# Fitting a Minibinder to a Microbacterium ATP-Dependent Endonuclease

A binder for this site must cover a nonpolar surface while accommodating the charged groups around it. The target, an ATP-dependent endonuclease from Microbacterium, presents helices on which small and branched hydrophobic residues lie among arginines, glutamates and a glutamine. Burying hydrocarbon is generally favorable, but burying a polar group without a partner is costly.

Target sequence: MTVIIVEGESDRVALEILGARMGVELPRIVTVGGASGARRAISGLSDHSVVGLVDANERALFERVIERVYVCDPDLEGELVRALGVDAVEAVIAEQGELESFRRLQNQPAQRGRSVEAQLERFFGGRSGNKLRYAGLLAAAMPLDRVPAPLADLIRAVVASPRRGLSTPGGACAA

Starting binder, 80 residues: MSFLEVMDSDGDANSIFLKLFASGDGFRELVEAIRSAKDREKYKKKMKKFIEKLTPTFRKAAEALLNYYDPELYREVMAL

A model of the two together, with the target as the first chain:
């Protein structure tokens, strides 16, 4: 059995939404609190194949406990913003009625000299629940041919490698 | 079950949907509760109305997750 380890609920929701939209069934996704949480979770999964979706700054720590990691650089939100593009992300923010709030953030002295991508990261991280909210929204809005490589590669790897020794005798399609 | 009572809430649908995400498994557990509910036809209609009250992009997320968790319920809800 394969298990996907993610760092946060934002990662899980993004993967679940993308998997659903792609028409694939993903293996169990377990959310952990950093590398030490991953070690504890994996200790209960000794007969499982494990893959991880991790932020770039956590890569080295996670690689100590998970052989196969897929890296979001700098993190999930950065990957989604880059893939969608700023205009599409701002349209999602506007749809949520939050564009004026985002413009106010952009005008703060600490934010004025930063890239729009950095401002968006700050916006998503500035309020409890916004990372999860916008991870779900951006995954839902994502064109399927533009899914960020770490997410697309992870999904492809776990779908193409169900339990070893099993085949689909009726010619059933893979997800 | 407290998840079914979410469907009777008078709160904003987008705020409710976000809170279900924040609980981790909340939306999945709501879908599972509807599947096994005695009054599941009532709650199928409430799920349809709930999804319709979401903003367009949140609606896409909710529909994708409903289909992911329970494809049969998804088809029944969308047919309403």
């Amino acid at each position: 059995m394969t298990v996907i380890i993610v760092e946060g609920e934002s990662d899980r929701v993004a993967l679940e939404i993308l998997g659903a939209r792609m028409g694939v069934e993903l293996p169990r996704i377990v959310t952990v609190g950093g590398a030490s949480g991953a070690r504890r979770a994996i200790s209960g999964l000794s007969d499982h194949s494990v893959v991880g979706l991790v932020d770039a700054n956590e890569r080295a720590l996670f690689e100590r406990v998970i052989e196969r990691v897929y890296v979001c650089d700098p993190d999930l939100e950065g990957e989604l913003v880059r893939a969608l593009g700023v205009d599409a992300v701002e349209a999602v923010i506007a749809e949520q009625g939050e564009l004026e709030s985002f413009r106010r953030l952009q005008n703060q002295p600490a934010q004025r000299g930063r890239s729009v991508e950095a401002q968006l990261e700050r916006f998503f991280g500035g309020r409890s629940g916004n990372k999860l909210r916008y991870a779900g929204l951006l995954a839902a809005a994502m064109p399927l041919d533009r899914v960020p490589a770490p997410l697309a590669d992870l999904i492809r790897a776990v779908v193409a490698s169900p339990r070893r020794g099993l085949s689909t005798p009726g010619g059933a399609c893979a997800a | 079950m407290s998840f079914l009572e979410v469907m009777d809430s008078d709160g904003d649908a987008n705020s409710i949907f976000l809170k279900l995400f924040a609980s981790g498994d909340g939306f999945r557990e709501l879908v599972e509760a509807i599947r096994s509910a005695k009054d599941r036809e009532k709650y199928k209609k409430k799920m349809k109305k709930f999804i319709e009250k979401l903003t367009p992009t949140f609606r896409k997320a909710a529909e994708a997750l409903l289909n992911y968790y329970d494809p049969e319920l998804y088809r029944e809800v969308m047919a309403l």

All structures and binding effects described here are computed, and none is measured.

In the starting complex, Leu18 and Phe21 of binder helix 2 rest against target Val13, Leu132 and Arg133. Binder helix 5 runs from target Glu95 and Leu137 toward Glu16 and Ala20. Each mutant is compared with the parent sequence, meaning the best design up to that point.

## Helix 2 beside target Arg133

The first mutation is serine 15 to glutamate in binder helix 2, and the prediction is enhanced binding. Ser15 has no lasting contact with the target, whereas Glu15 forms a salt bridge with target Arg133. The longer, negatively charged side chain plausibly helps by reaching a positive partner. Contacts also appear elsewhere, between binder Ala64 and target Arg21 and between binder Tyr68 and target Glu25. Glu15 enters the parent sequence.

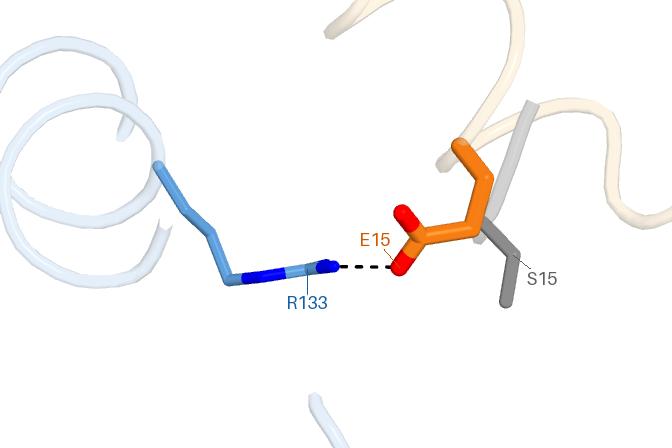
Serine 15 to glutamate is shown with target Arg133, with the old side chain in gray, the new one in orange and the target residue in blue. The close-ups each come from a single predicted structure, whose polar contacts are dashed; only those that persist from model to model count as bonds in the text.

## The loop facing target Glu95 and Gln96

The model suggests that threonine 55 to histidine, in the binder loop before helix 5, leaves affinity far lower than before. Thr55 lies against target Glu95 and hydrogen-bonds to Gln96. The mutant cannot be placed reliably on the target, so its contacts are unknown, but an imidazole ring may be too bulky to reproduce that arrangement.

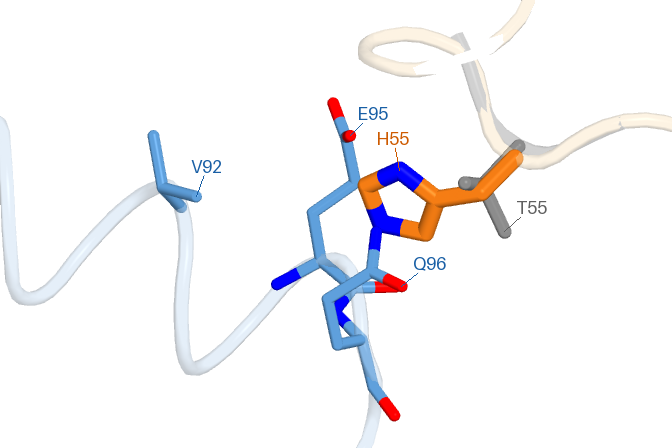
Threonine 55 to histidine is laid onto the pose of the parent sequence, with target Val92, Glu95 and Gln96.

With threonine 55 to isoleucine, modelled binding moves sharply downward relative to the parent sequence. Again, no dependable complex emerges. Isoleucine is branched like threonine but is larger and lacks the hydroxyl, which suggests that branching cannot substitute for the hydrogen bond to target Gln96. The binder keeps Thr55.

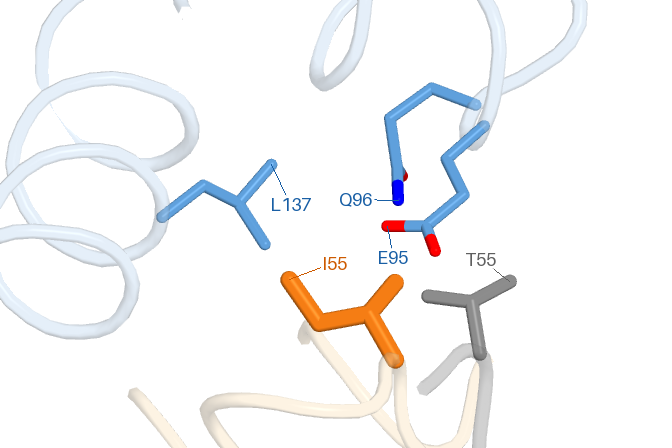
Threonine 55 to isoleucine is shown with target Glu95, Gln96 and Leu137.

## Helix 3 near target Glu16

Predicted affinity following aspartate 25 to glutamate, in binder helix 3, is roughly maintained. Asp25 sits near the like charge of target Glu16, while Glu25 makes no consistent target contact. Any relief of repulsion seems too small to matter, and Asp25 stays.

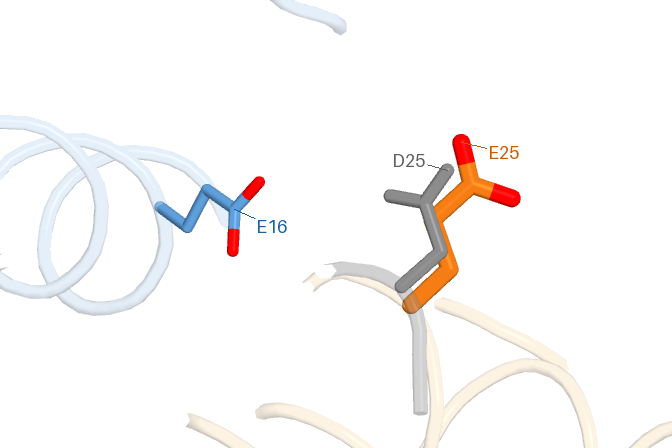
Aspartate 25 to glutamate is shown with target Glu16.

## Helix 5 and its flanks

For alanine 61 to glutamate, in binder helix 5, the prediction is greatly reduced binding. Ala61 only grazes target Ile17 and Ala140, and the mutant has no trustworthy placement. A likely reason is that glutamate forces both bulk and an unpaired charge into a nonpolar space suited to a methyl group. The mutation is dropped.

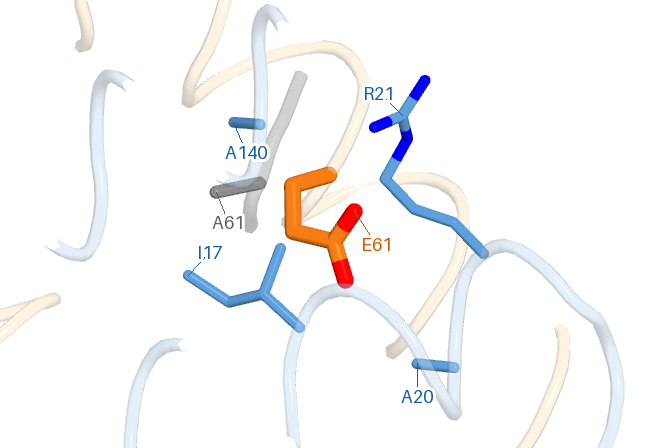
Alanine 61 to glutamate is shown with target Ile17, Ala20, Arg21 and Ala140.

The model suggests that proline 71 to isoleucine, in binder helix 6, leaves affinity lower than before. Neither residue keeps in contact with the target, so the contacts do not explain the loss. Proline restricts the backbone and might help shape the binder itself. Pro71 is retained.

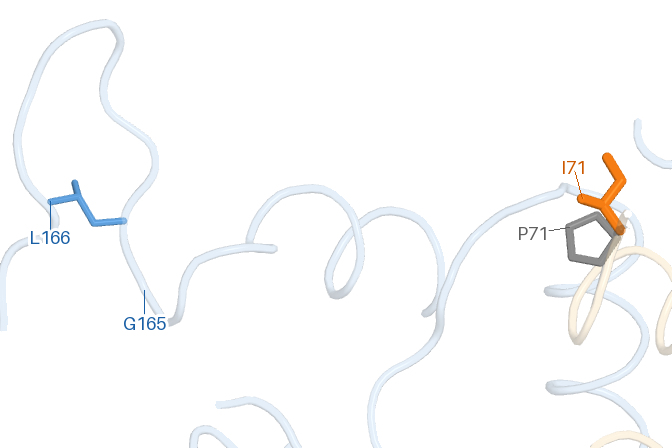
Proline 71 to isoleucine is shown with target Gly165 and Leu166.

After alanine 64 to methionine, in binder helix 5, computed binding moves steeply downward. Ala64 sits against target Arg21, whereas the mutant settles into no credible complex. The long methionine side chain may not fit where the two proteins approach closely, and the parent sequence is unchanged.

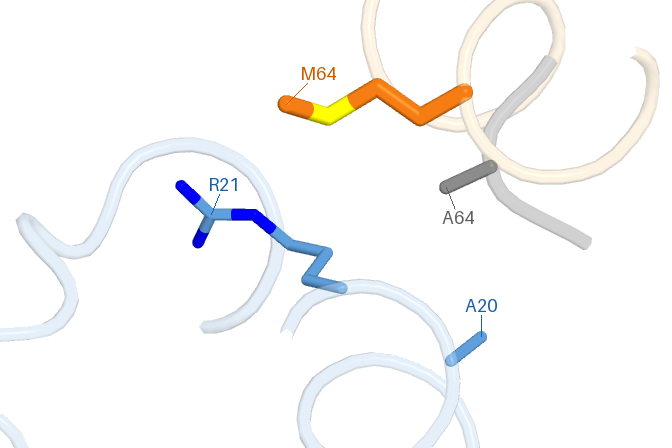
Alanine 64 to methionine is shown with target Ala20 and Arg21.

Expected affinity following proline 56 to valine decreases greatly. Binder Pro56 begins helix 5 and touches target Glu95, but the position of the mutant on the target is uncertain. Proline often suits the first turn of a helix, and in this parent sequence its rigidity may help align the neighboring hydrogen bonds. Pro56 stays.

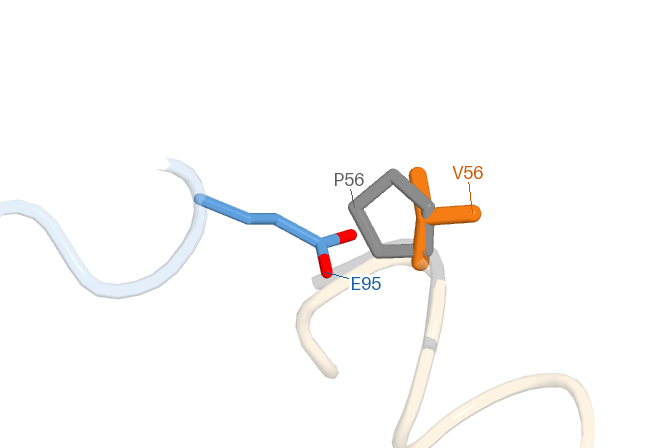
Proline 56 to valine is shown with target Glu95.

For threonine 55 to glutamate, back in the binder loop, the prediction is much weaker binding. No reliable structure shows what replaces the contacts of Thr55 with target Glu95 and Gln96. Repulsion from Glu95 may contribute, but histidine and isoleucine also fare badly without a negative charge. Added size or loss of the hydroxyl could account for all three, and Thr55 remains.

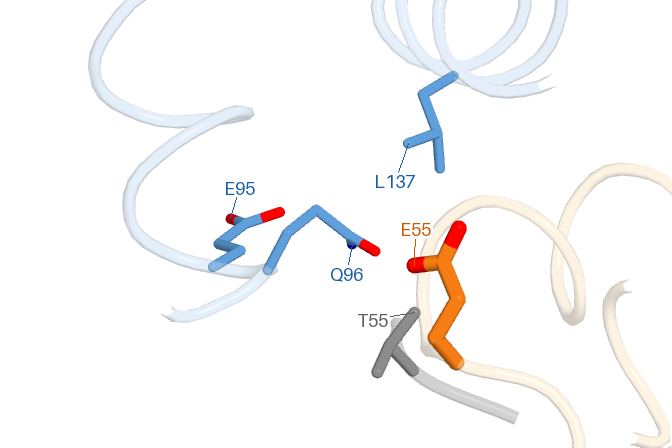
Threonine 55 to glutamate is shown with target Glu95, Gln96 and Leu137.

The model suggests that phenylalanine 58 to tryptophan, in binder helix 5, leaves affinity higher than before. In the parent sequence, Phe58 contacts target Gln96 and Leu137. Trp58 keeps Leu137, gives up Gln96 and reaches target Arg133 and Gly136. Because glycine has no side chain, it probably leaves a shallow hollow that the broader indole ring can cover. Trp58 joins Glu15 in the parent sequence.

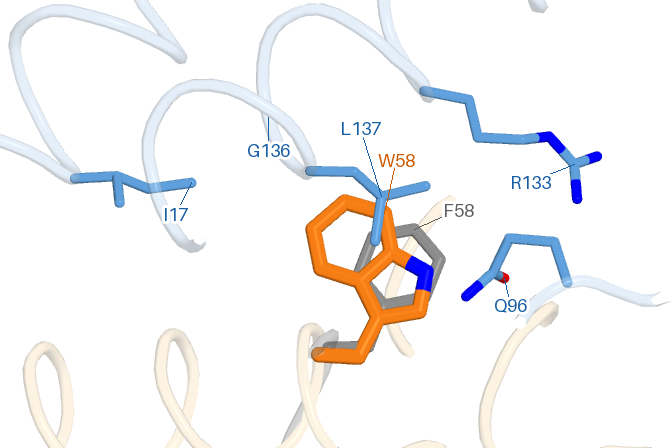
Phenylalanine 58 to tryptophan is shown with target Ile17, Gln96, Arg133, Gly136 and Leu137.

According to the model, binding after alanine 64 to leucine falls far below that of the parent sequence. Binder Leu64 meets target Ala20 and Arg21, just as Ala64 now does, and binder Tyr68 gains a hydrogen bond to the backbone of target Val24. However, binder Thr57, Ala61 and Leu65 lose their respective contacts with target Ala141, Ile17 and Ala20. Together with the methionine mutant, this suggests that bulk at position 64 prevents helix 5 from seating closely.

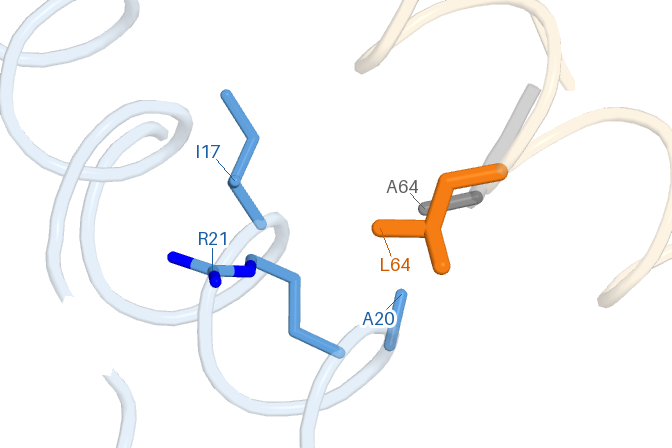
Alanine 64 to leucine is shown with target Ile17, Ala20 and Arg21.

## The face of helix 2 and the entrance to helix 5

For leucine 18 to aspartate, in binder helix 2, the prediction is essentially unchanged binding. Leu18 lies against target Leu132 and Arg133, while Asp18 keeps only Arg133 and forms a salt bridge with it. The binder also shifts. Its Phe21 gains target Leu132, Arg133 and Gly136 but loses Ile17 and a backbone hydrogen bond to Arg12, and its Thr57 loses target Ala140. Gains and losses appear to cancel, and Leu18 is kept.

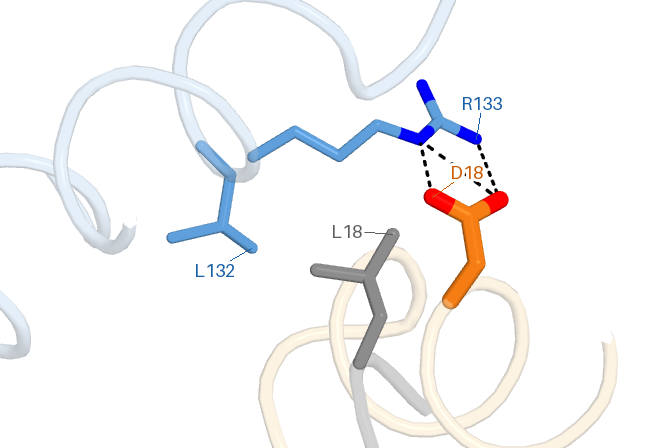
Leucine 18 to aspartate is shown with target Leu132 and Arg133.

The model suggests that threonine 55 to serine leaves affinity about where it was. Binder Ser55 preserves the contact with target Glu95 and the hydrogen bond to Gln96, and adds a hydrogen bond to Glu95. Set beside histidine, isoleucine and glutamate, serine implies that this position needs a small side chain bearing a hydroxyl. The parent sequence retains Thr55.

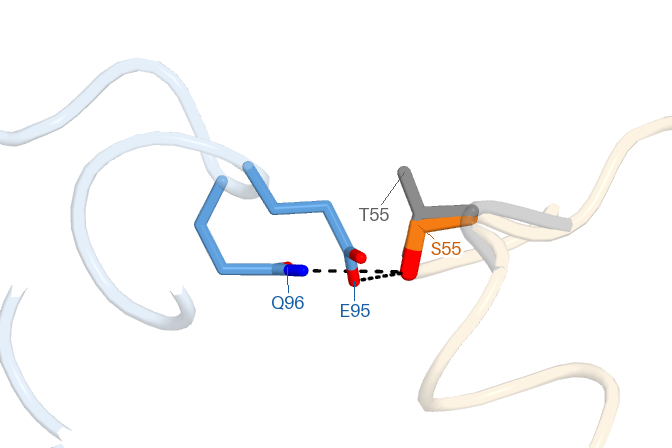
Threonine 55 to serine is shown with target Glu95 and Gln96.

After phenylalanine 21 to leucine, in binder helix 2, modelled binding moves upward. Leu21 keeps the backbone hydrogen bond to target Arg12 and the contact with Val13, but no longer reaches Ile17. Meanwhile, binder Ala22 comes to rest on target Leu132. The smaller hydrophobic side chain may let this helix settle more comfortably. Leu21 is carried forward.

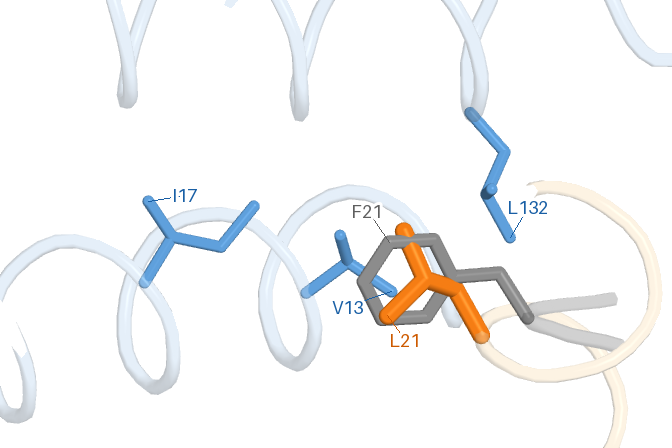
Phenylalanine 21 to leucine is shown with target Val13, Ile17 and Leu132.

With this updated parent sequence as reference, predicted affinity following proline 56 to valine is approximately maintained. Binder Pro56 lies against target Glu95, which Val56 merely brushes. The same mutation carries a large predicted penalty before Trp58 and Leu21 are present. Perhaps the improved interface depends less on proline, although neither mutation can be credited alone. Pro56 is kept.

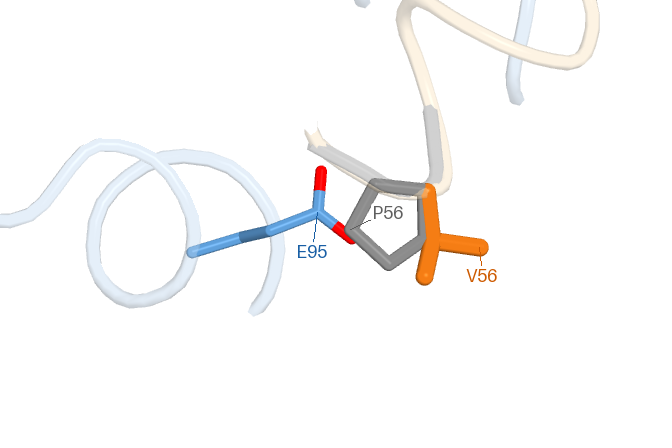
Proline 56 to valine is shown beside target Glu95.

## The whole interface

The best design combines serine 15 to glutamate, phenylalanine 21 to leucine and phenylalanine 58 to tryptophan. It is predicted to bind far better than the starting binder, and its interface is modelled with confidence.

Final sequence: MSFLEVMDSDGDANEIFLKLLASGDGFRELVEAIRSAKDREKYKKKMKKFIEKLTPTWRKAAEALLNYYDPELYREVMAL

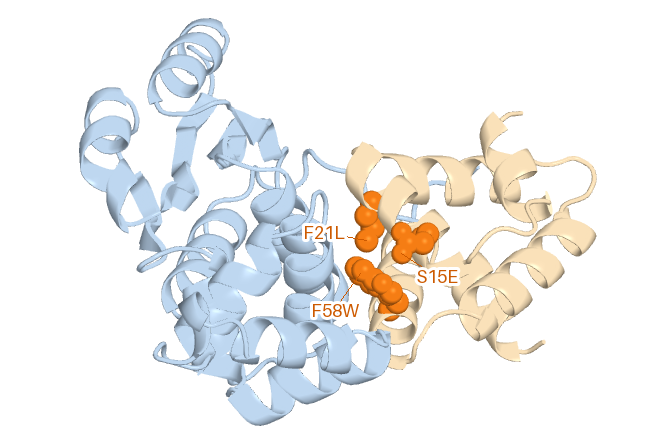
The final complex is shown with the target in pale blue, the binder in pale orange and the side chains that differ from the start as orange spheres.

On binder helix 2, the predictions favor glutamate at position 15 to pair with target Arg133, and leucine over phenylalanine at position 21, against target Val13. Position 18 accepts either leucine or a salt-bridging aspartate.

At the entrance to binder helix 5, they favor threonine or serine at position 55 to hydrogen-bond with target Gln96, while binder Thr57 hydrogen-bonds to target Glu95. Proline is the safer choice at position 56, since tolerance of valine depends on the rest of the sequence. Farther along, they favor a broad aromatic ring at position 58, over target Gly136 and Leu137, and alanine at positions 61 and 64, opposite target Ile17, Ala20 and Arg21. Binder Leu65 and Tyr68 extend this contact across target Ala20.

The predictions disfavor larger side chains without a hydroxyl at binder position 55, glutamate at 61, bulk at 64 and isoleucine in place of Pro71.